Designing a minibinder against a DUF6438 protein

The surface this binder covers is made of strands edged by loops, and much of it is positively charged. Arginines and lysines line the strands, one loop presents proline, leucine and glycines, and another adds more arginines. The target is a DUF6438 domain-containing protein from Allomuricauda flava, or possibly one domain of it.

Target sequence: MIMTLVLFSCRTNEKVMGQEMANETLVSYSKGPCLGGRCPVYRLEVYVNGTYYLKKSKGAYSQRELEGKLSDDELKVLNQVLASIPSEVAPFKRIRDVPVTGLTYQGKKHRYHASRIEGPLHTINSRMEELVSTIHAR

Starting binder, a helical protein of 86 residues: LRRLFDEFLGLVDEKHPDYDDLEDWVYELSYLKEPKEFPDFVINLASLRRAVEYEFKDEEIIERLKEALVRIYEEYVREARERINQ

The predicted pose of the binder on its target:
């Protein structure tokens, strides 16, 4: 008689509060939908240790999750850019049929239309779009 | 129809990582009120249904969300017919 001990739980990367921020979310970046379904819909999570998770919510679901780790240089640049984020969250007024972008950093959620922003938020948004593009090219 | 969208969103914890995606879908769908926009409403509602199936793992929650979307569809159709019959 052969006893097979099979069930390891899948690796569950539960965030533990108080992990000294090592595995905590550094920044979350999302693009919302537009009518007609032509706009990319995704969410990128980058963690303090530079690992990331990119989930695309539109289209074939099984091909829409990418994981990896930013280089030390990429993470350093990202942290430098994020340091310029406005400390106050501006009021957001939605425009019909224009995708909403979300950026969460240090527990503060910024919601905006990427075509309507300027200054530091525009710089950060451009960096996040570049990261998503780089991740897709990998 | 607004109340049914609020009930749909009420099934989801606002802290869920994909809550904003659902809220954004609801926002876009809520503007499709004219009868000529019915095909767009149906197509985008179907996209939201697929997003629900992808974004959630608990089958009970998925089914509750999908049932709420069915009610939204039915109410949309009912309201659209009433506007035509004025």
């Amino acid at each position: 008689m052969i006893m097979t001990l099979v069930l390891f739980s899948c690796r569950t990367n539960e965030k533990v509060m108080g992990q000294e921020m090592a595995n905590e979310t550094l920044v979350s970046y999302s693009k919302g939908p537009c009518l007609g379904g032509r706009c990319p819909v995704y969410r990128l999570e980058v963690y303090v240790n530079g690992t990331y998770y990119l989930k695309k919510s539109k289209g074939a679901y099984s091909q829409r999750e990418l994981e990896g780790k930013l280089s030390d240089d990429e993470l350093k640049v990202l942290n430098q850019v994020l340091a310029s984020i406005p400390s106050e969250v501006a009021p957001f007024k939605r425009i019909r049929d224009v995708p909403v972008t979300g950026l969460t950093y240090q527990g503060k959620k910024h919601r905006y239309h990427a075509s309507r922003i300027e200054g530091p938020l525009h710089t950060i948004n451009s960096r996040m779009e570049e990261l998503v593009s780089t991740i897709h090219a990998r | 129809l607004r109340r049914l969208f609020d009930e749909f969103l009420g099934l989801v914890d606002e802290k869920h990582p994909d809550y904003d995606d659902l809220e954004d879908w609801v926002y876009e769908l809520s503007y499709l009120k004219e009868p000529k926009e019915f095909p767009d409403f149906v197509i985008n509602l179907a996209s939201l249904r697929r997003a629900v199936e992808y974004e959630f793992k608990d089958e009970e929650i998925i089914e509750r969300l999908k049932e709420a979307l069915v009610r939204i569809y039915e109410e949309y159709v009912r309201e659209a017919r009433e506007r035509i019959n004025q």

All structures and changes in binding here come from computation, not experiment. At the start, the binder's second helix brings acidic side chains to the target's Arg43, Lys55, Arg94, Lys109 and Arg111, while its third helix reaches Leu35, Gly36 and the strands around Ser57. Each variant is built on the best design so far and compared with it, and its replacements are kept only if it takes over that role.

1. Y27F, in the binder's second helix, ranks about level with the starting design. Tyr27 lies against the target's Arg94 and hydrogen bonds to its backbone. Phenylalanine has no hydroxyl and loses that bond, but its ring touches Arg94, Ile95 and Arg96. The wider contact may offset the lost bond, and the replacement is not kept.

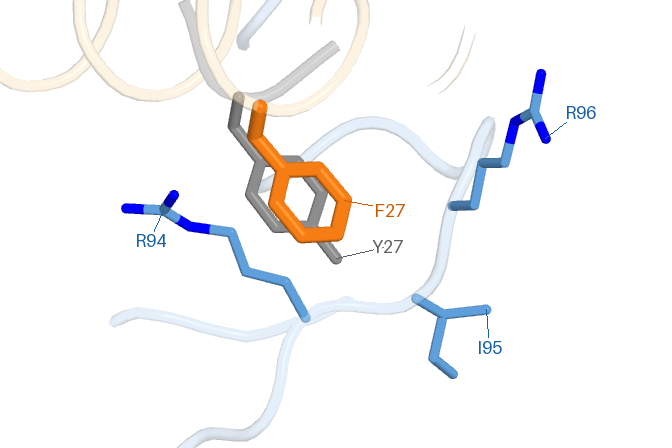
Y27F beside the target's Arg94, Ile95 and Arg96, with the old side chain gray, the new one orange and target residues blue. Each close-up shows one of several predicted models, with close polar atoms joined by dashes; the text goes by what most predictions agree on, which may be fewer bonds.

2. Y54R, in the third helix, is predicted to impair binding. Tyr54 rests on the target's Lys55, Ser57 and Glu65 and hydrogen bonds to Glu65. With arginine, the binder cannot be placed reliably. Arginine could in principle pair with the glutamate, but it probably makes a poor substitute for a flat ring beside a positive lysine.

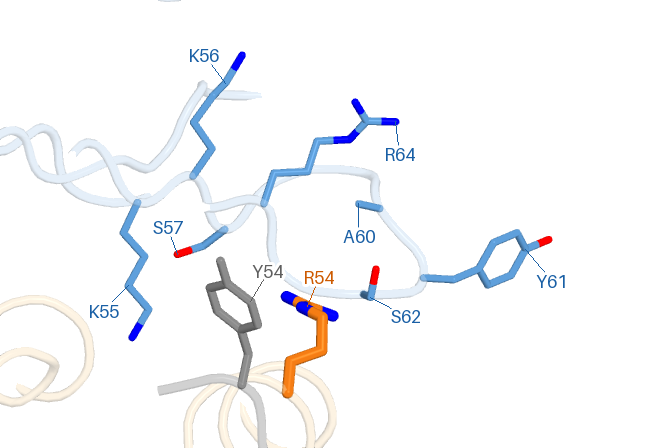
Y54R with the target's Lys55, Lys56, Ser57 and nearby residues.

3. With D20M in the second helix, the design ranks lower. Asp20 sits against the target's Lys109 and Arg111, forming a salt bridge with the lysine. The methionine variant has no dependable docked position. A longer, uncharged side chain may be a poor match for this basic patch.

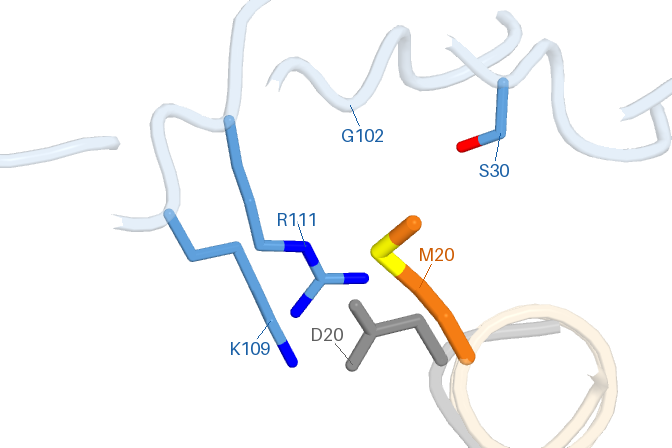
D20M near the target's Lys109 and Arg111.

4. D24W, Y27M and N44S together rank lower. In the second helix, Asp24 touches the target's Pro33 and pairs with Arg94 and Arg111, while Tyr27 lies on Arg94. In the third, Asn44 meets Leu35 and hydrogen bonds to the backbone of Gly36. The variant's placement is uncertain. Putting bulky tryptophan between arginines looks costly, but the effects cannot be separated.

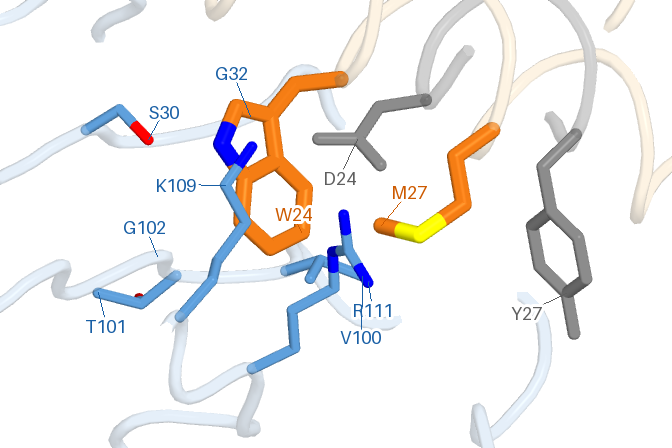
D24W and Y27M, with target residues including Val100, Lys109 and Arg111.

5. Combining D20E, E23L and E37R is predicted to impair binding. The original side chains, in the second and third helices, all form salt bridges with the target: Asp20 with Lys109, Glu23 with Arg94 and Glu37 with Arg96. The variant lengthens the first, neutralizes the second and reverses the charge of the third, and no convincing complex emerges. A poorer overall charge match is a plausible cause.

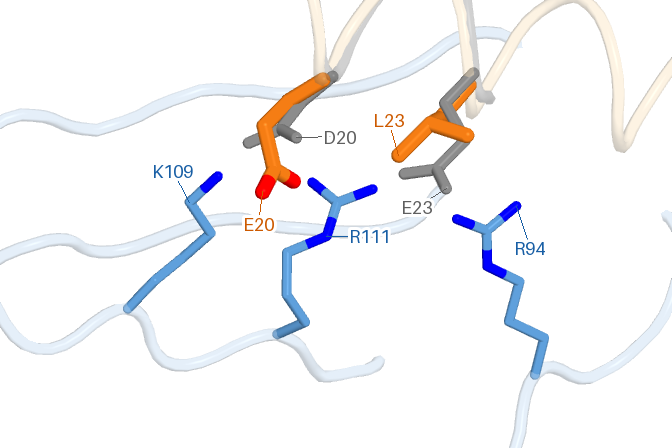
D20E and E23L near the target's Arg94, Lys109 and Arg111, with the variant laid onto the earlier design's pose.

6. Y27F, L32Y and K33P together rank far higher, and all three are carried forward in the new best design so far. The binder shifts on the target. Phe27 trades the tyrosine's bond to the Arg94 backbone for a backbone hydrogen bond with Arg96, and lies against both arginines. In the loop after the second helix, Leu32 had touched the target's Leu35, whereas neither Tyr32 nor Pro33 holds a steady contact, nor did Lys33.

Elsewhere, the binder's Asp21 gains a salt bridge to Arg43, Trp25 meets Val41, and Glu23 swaps its salt bridge with Arg94 for a backbone hydrogen bond. Asp18 lets go of Lys55, and Asp24 leaves the target's Pro33. Since Y27F alone made little difference, the loop replacements probably matter, perhaps because proline restricts the backbone, but neither is tested alone.

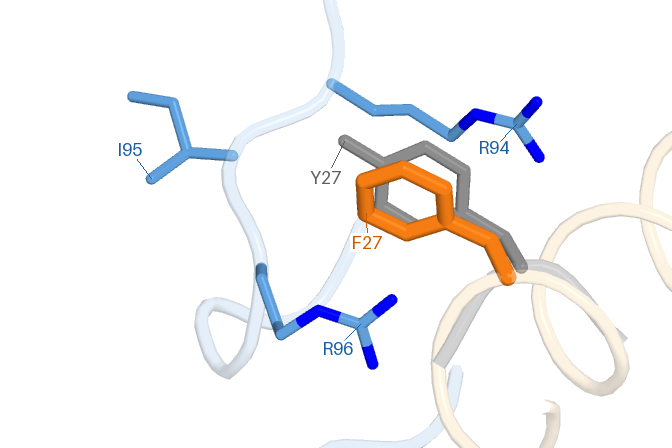
Y27F against the target's Arg94, Ile95 and Arg96.

7. E34L, in the same binder loop, ranks far lower. Glu34 has no lasting contact with the target, yet with leucine the binder has no reliable placement. The contacts do not explain this, though the loop's shape or the binder's net charge may be involved.

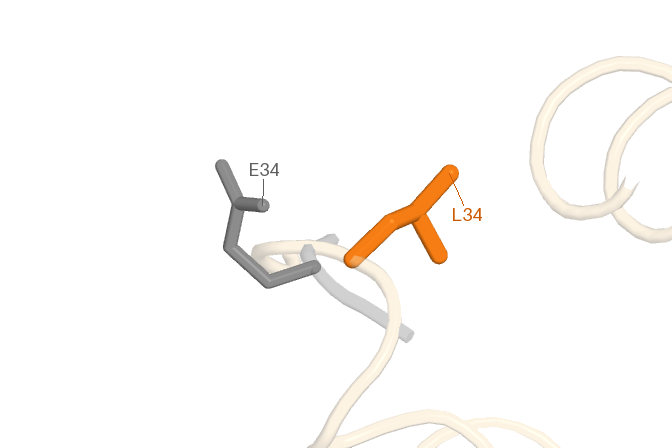
E34L laid onto the earlier design's pose, with no target residue close enough to be drawn.

8. The third-helix replacements I43R, N44A and R50K are predicted to impair binding greatly. Ile43 grazes the target's Lys58, Asn44 hydrogen bonds to Lys58 and the Leu35 backbone, and Arg50 bonds to the Ser57 backbone while lying against Arg64. The variant does not dock convincingly. A new positive charge beside Lys58 and the loss of the asparagine's amide could both contribute.

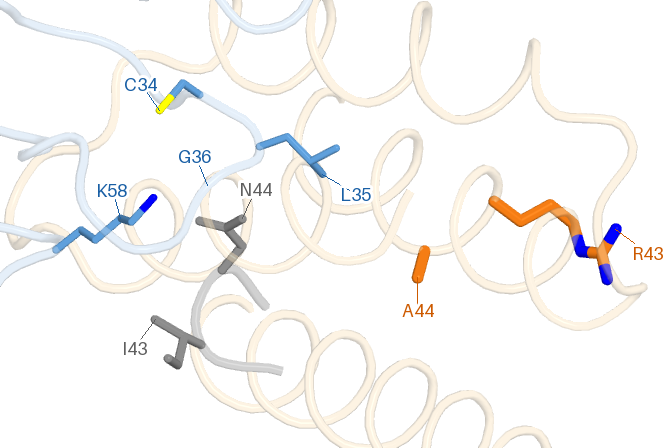
N44A and I43R by the target's Cys34, Leu35, Gly36 and Lys58, with the variant laid onto the earlier design's pose.

9. D6E, K36A and A51T leave the ranking essentially unchanged. Position 6 in the first helix and position 36 in the third make no steady target contact before or after. Further along the third helix, Ala51 only brushes the target's Ser57, and threonine adds a hydrogen bond to it. The binder's Tyr54 also gains a bond to the Lys56 backbone and Glu23 settles against Arg94, while Glu28 loses touch with Cys34. These gains bring no net benefit, and the variant is set aside.

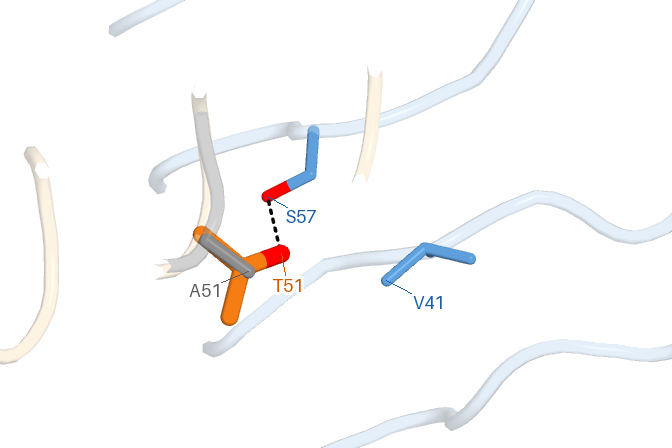
A51T with the target's Val41 and Ser57.

10. K66E, in the fourth helix, ranks far lower. Neither lysine nor glutamate contacts the target steadily, but the interface changes elsewhere. The binder's Ser47 loses Lys58 and Arg50 loses its bond to the Ser57 backbone, while Glu23 returns to a salt bridge with Arg94 and Glu28 bonds to the Leu35 backbone. The charge reversal may act indirectly by loosening the third helix's hold.

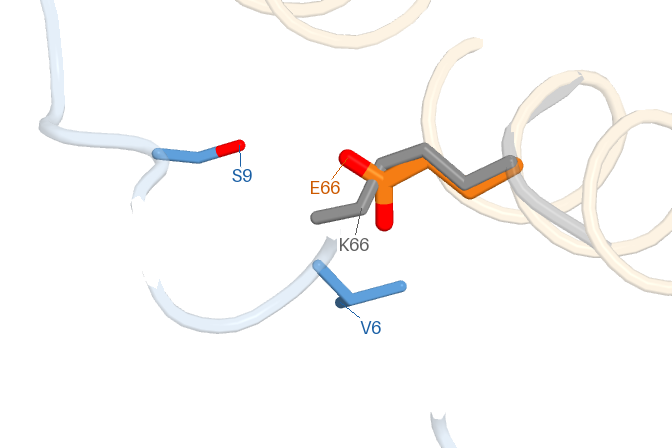
K66E with the target's Val6 and Ser9, the old binder laid onto the new pose.

11. Y31L, at the end of the second helix, is predicted to impair binding. Tyr31 spans the target's Leu35 and Arg96, whereas leucine reaches only Arg96. The broader aromatic ring seems better suited to the space between these loops.

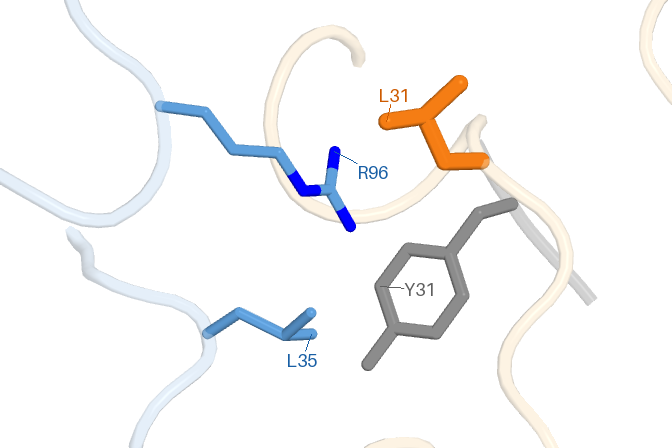
Y31L with the target's Leu35 and Arg96.

12. The second-helix replacement D24E ranks far lower. Asp24 forms salt bridges with the target's Arg94 and Arg111 and sits against Val100. Glutamate keeps the charge and adds just one methylene, yet the binder's position becomes uncertain. This suggests that the site needs a short side chain as well as a suitable charge.

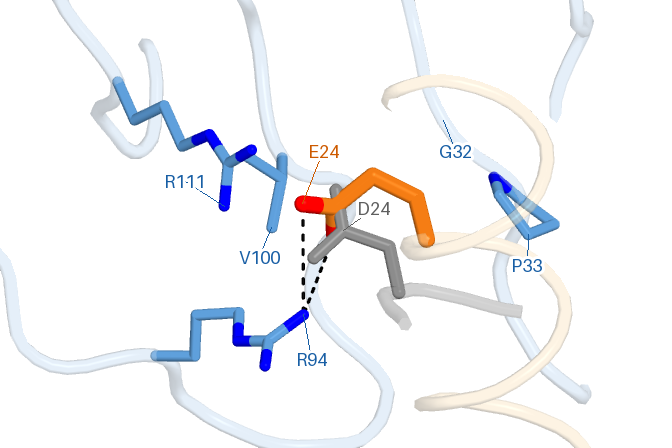
D24E among the target's Gly32, Pro33, Arg94, Val100 and Arg111.

13. Together, F27I, D40K and S47H are predicted to impair binding severely. Phe27 lies across the target's Arg94 and Arg96. In the third helix, Asp40 skims Leu35, Gly36 and Gly37, and Ser47 touches Lys58 and bonds to the Ser57 backbone. No trustworthy complex results. Losing the ring, adding positive charge or crowding the serine's site could each be responsible.

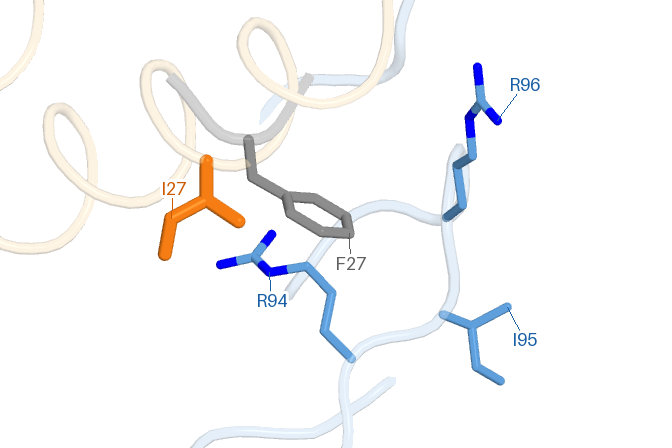
F27I beside the target's Arg94, Ile95 and Arg96.

14. A variant with D24A, F27L and Y31Q, all in the second helix, ranks far lower and cannot be placed with confidence. It removes the carboxylate that pairs with the target's Arg94 and Arg111, along with the rings that cover Arg94, Arg96 and Leu35. That fits the earlier sensitivity of positions 24 and 31, without showing which loss matters most.

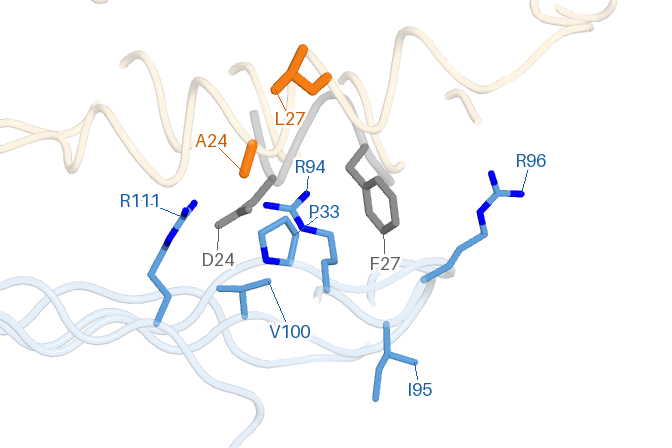
D24A and F27L with the target's Pro33, Arg94, Ile95, Arg96, Val100 and Arg111.

15. D18L, early in the second helix, is predicted to improve binding and joins the best design so far. Asp18 forms a salt bridge with the target's Arg43, which leucine only grazes, and the binder's Asp20 also loses its salt bridge to Lys109. The contacts do not account for the gain. Since the binder's Asp21 also pairs with Arg43, a charge at position 18 may be dispensable, and leucine generally favors a helix more than aspartate does.

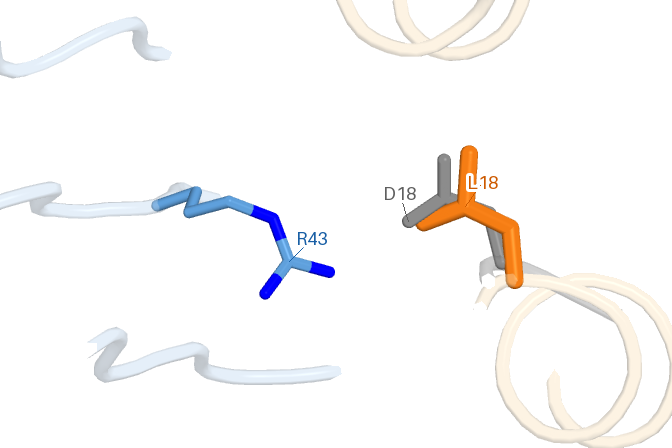
D18L next to the target's Arg43.

16. A51T, now alone on the design carrying Leu18, ranks lower. As before, this third-helix threonine hydrogen bonds to the target's Ser57, which alanine hardly reaches, and Tyr54 gains a bond to the Lys56 backbone. However, the binder's Glu28 loses contact with Cys34 and Glu55 no longer rests on Arg43. In both variants with Thr51, the added bonds seem to be offset by a poorer fit elsewhere.

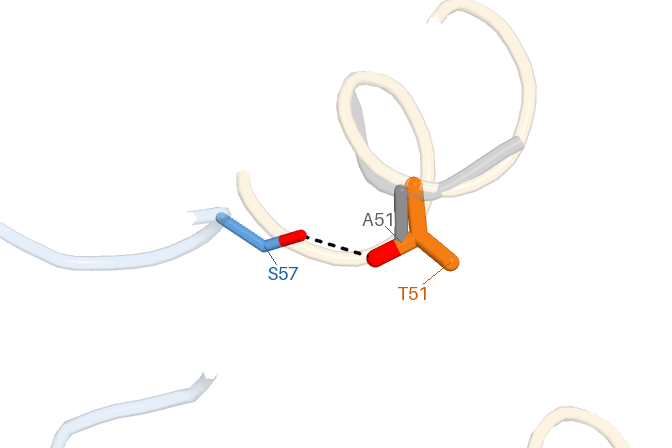
A51T beside the target's Ser57.

The best design overall is variant 15, carrying D18L, Y27F, L32Y and K33P. It ranks far higher than the start, and its interface is predicted with confidence.

Final sequence: LRRLFDEFLGLVDEKHPLYDDLEDWVFELSYYPEPKEFPDFVINLASLRRAVEYEFKDEEIIERLKEALVRIYEEYVREARERINQ

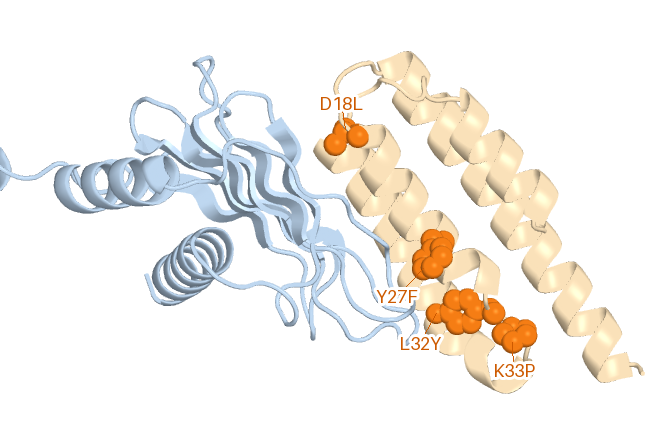
The final complex, with the target pale blue, the binder pale orange and side chains that differ from the start as orange spheres.

For this target, the predictions favor a second helix that combines acids with aromatic rings. The binder's Asp24 pairs with the target's Arg94 and Arg111, Asp21 pairs with Arg43 and Lys109, and Asp20 rests on Arg111. Phe27 and Tyr31 cover the loop bearing Arg94 and Arg96, while Trp25 lies on the target's Pro33 and Val41. Tyr32, which meets Leu35 in the final model, is best kept together with Phe27 and the binder's Pro33. Leucine is preferred to aspartate at position 18.

Along the third helix, the favored design uses polar Asn44 to bond with the target's Cys34 and Leu35 backbone and with Lys58. Small residues sit at 47 and 51, Tyr54 lies across Lys55 to Ser57 and Glu65, and Glu55 pairs with Arg43. Support for positions 44 and 47 comes only from contacts and combined replacements.

The predictions argue against lengthening Asp24, putting methionine at 20 or threonine at 51, and giving up the rings at 31 and 54. Every variant that adds positive charge to the third helix's binding face ranks lower. The binder's Glu34 and Lys66 are also worth keeping, although neither holds a steady contact with the target.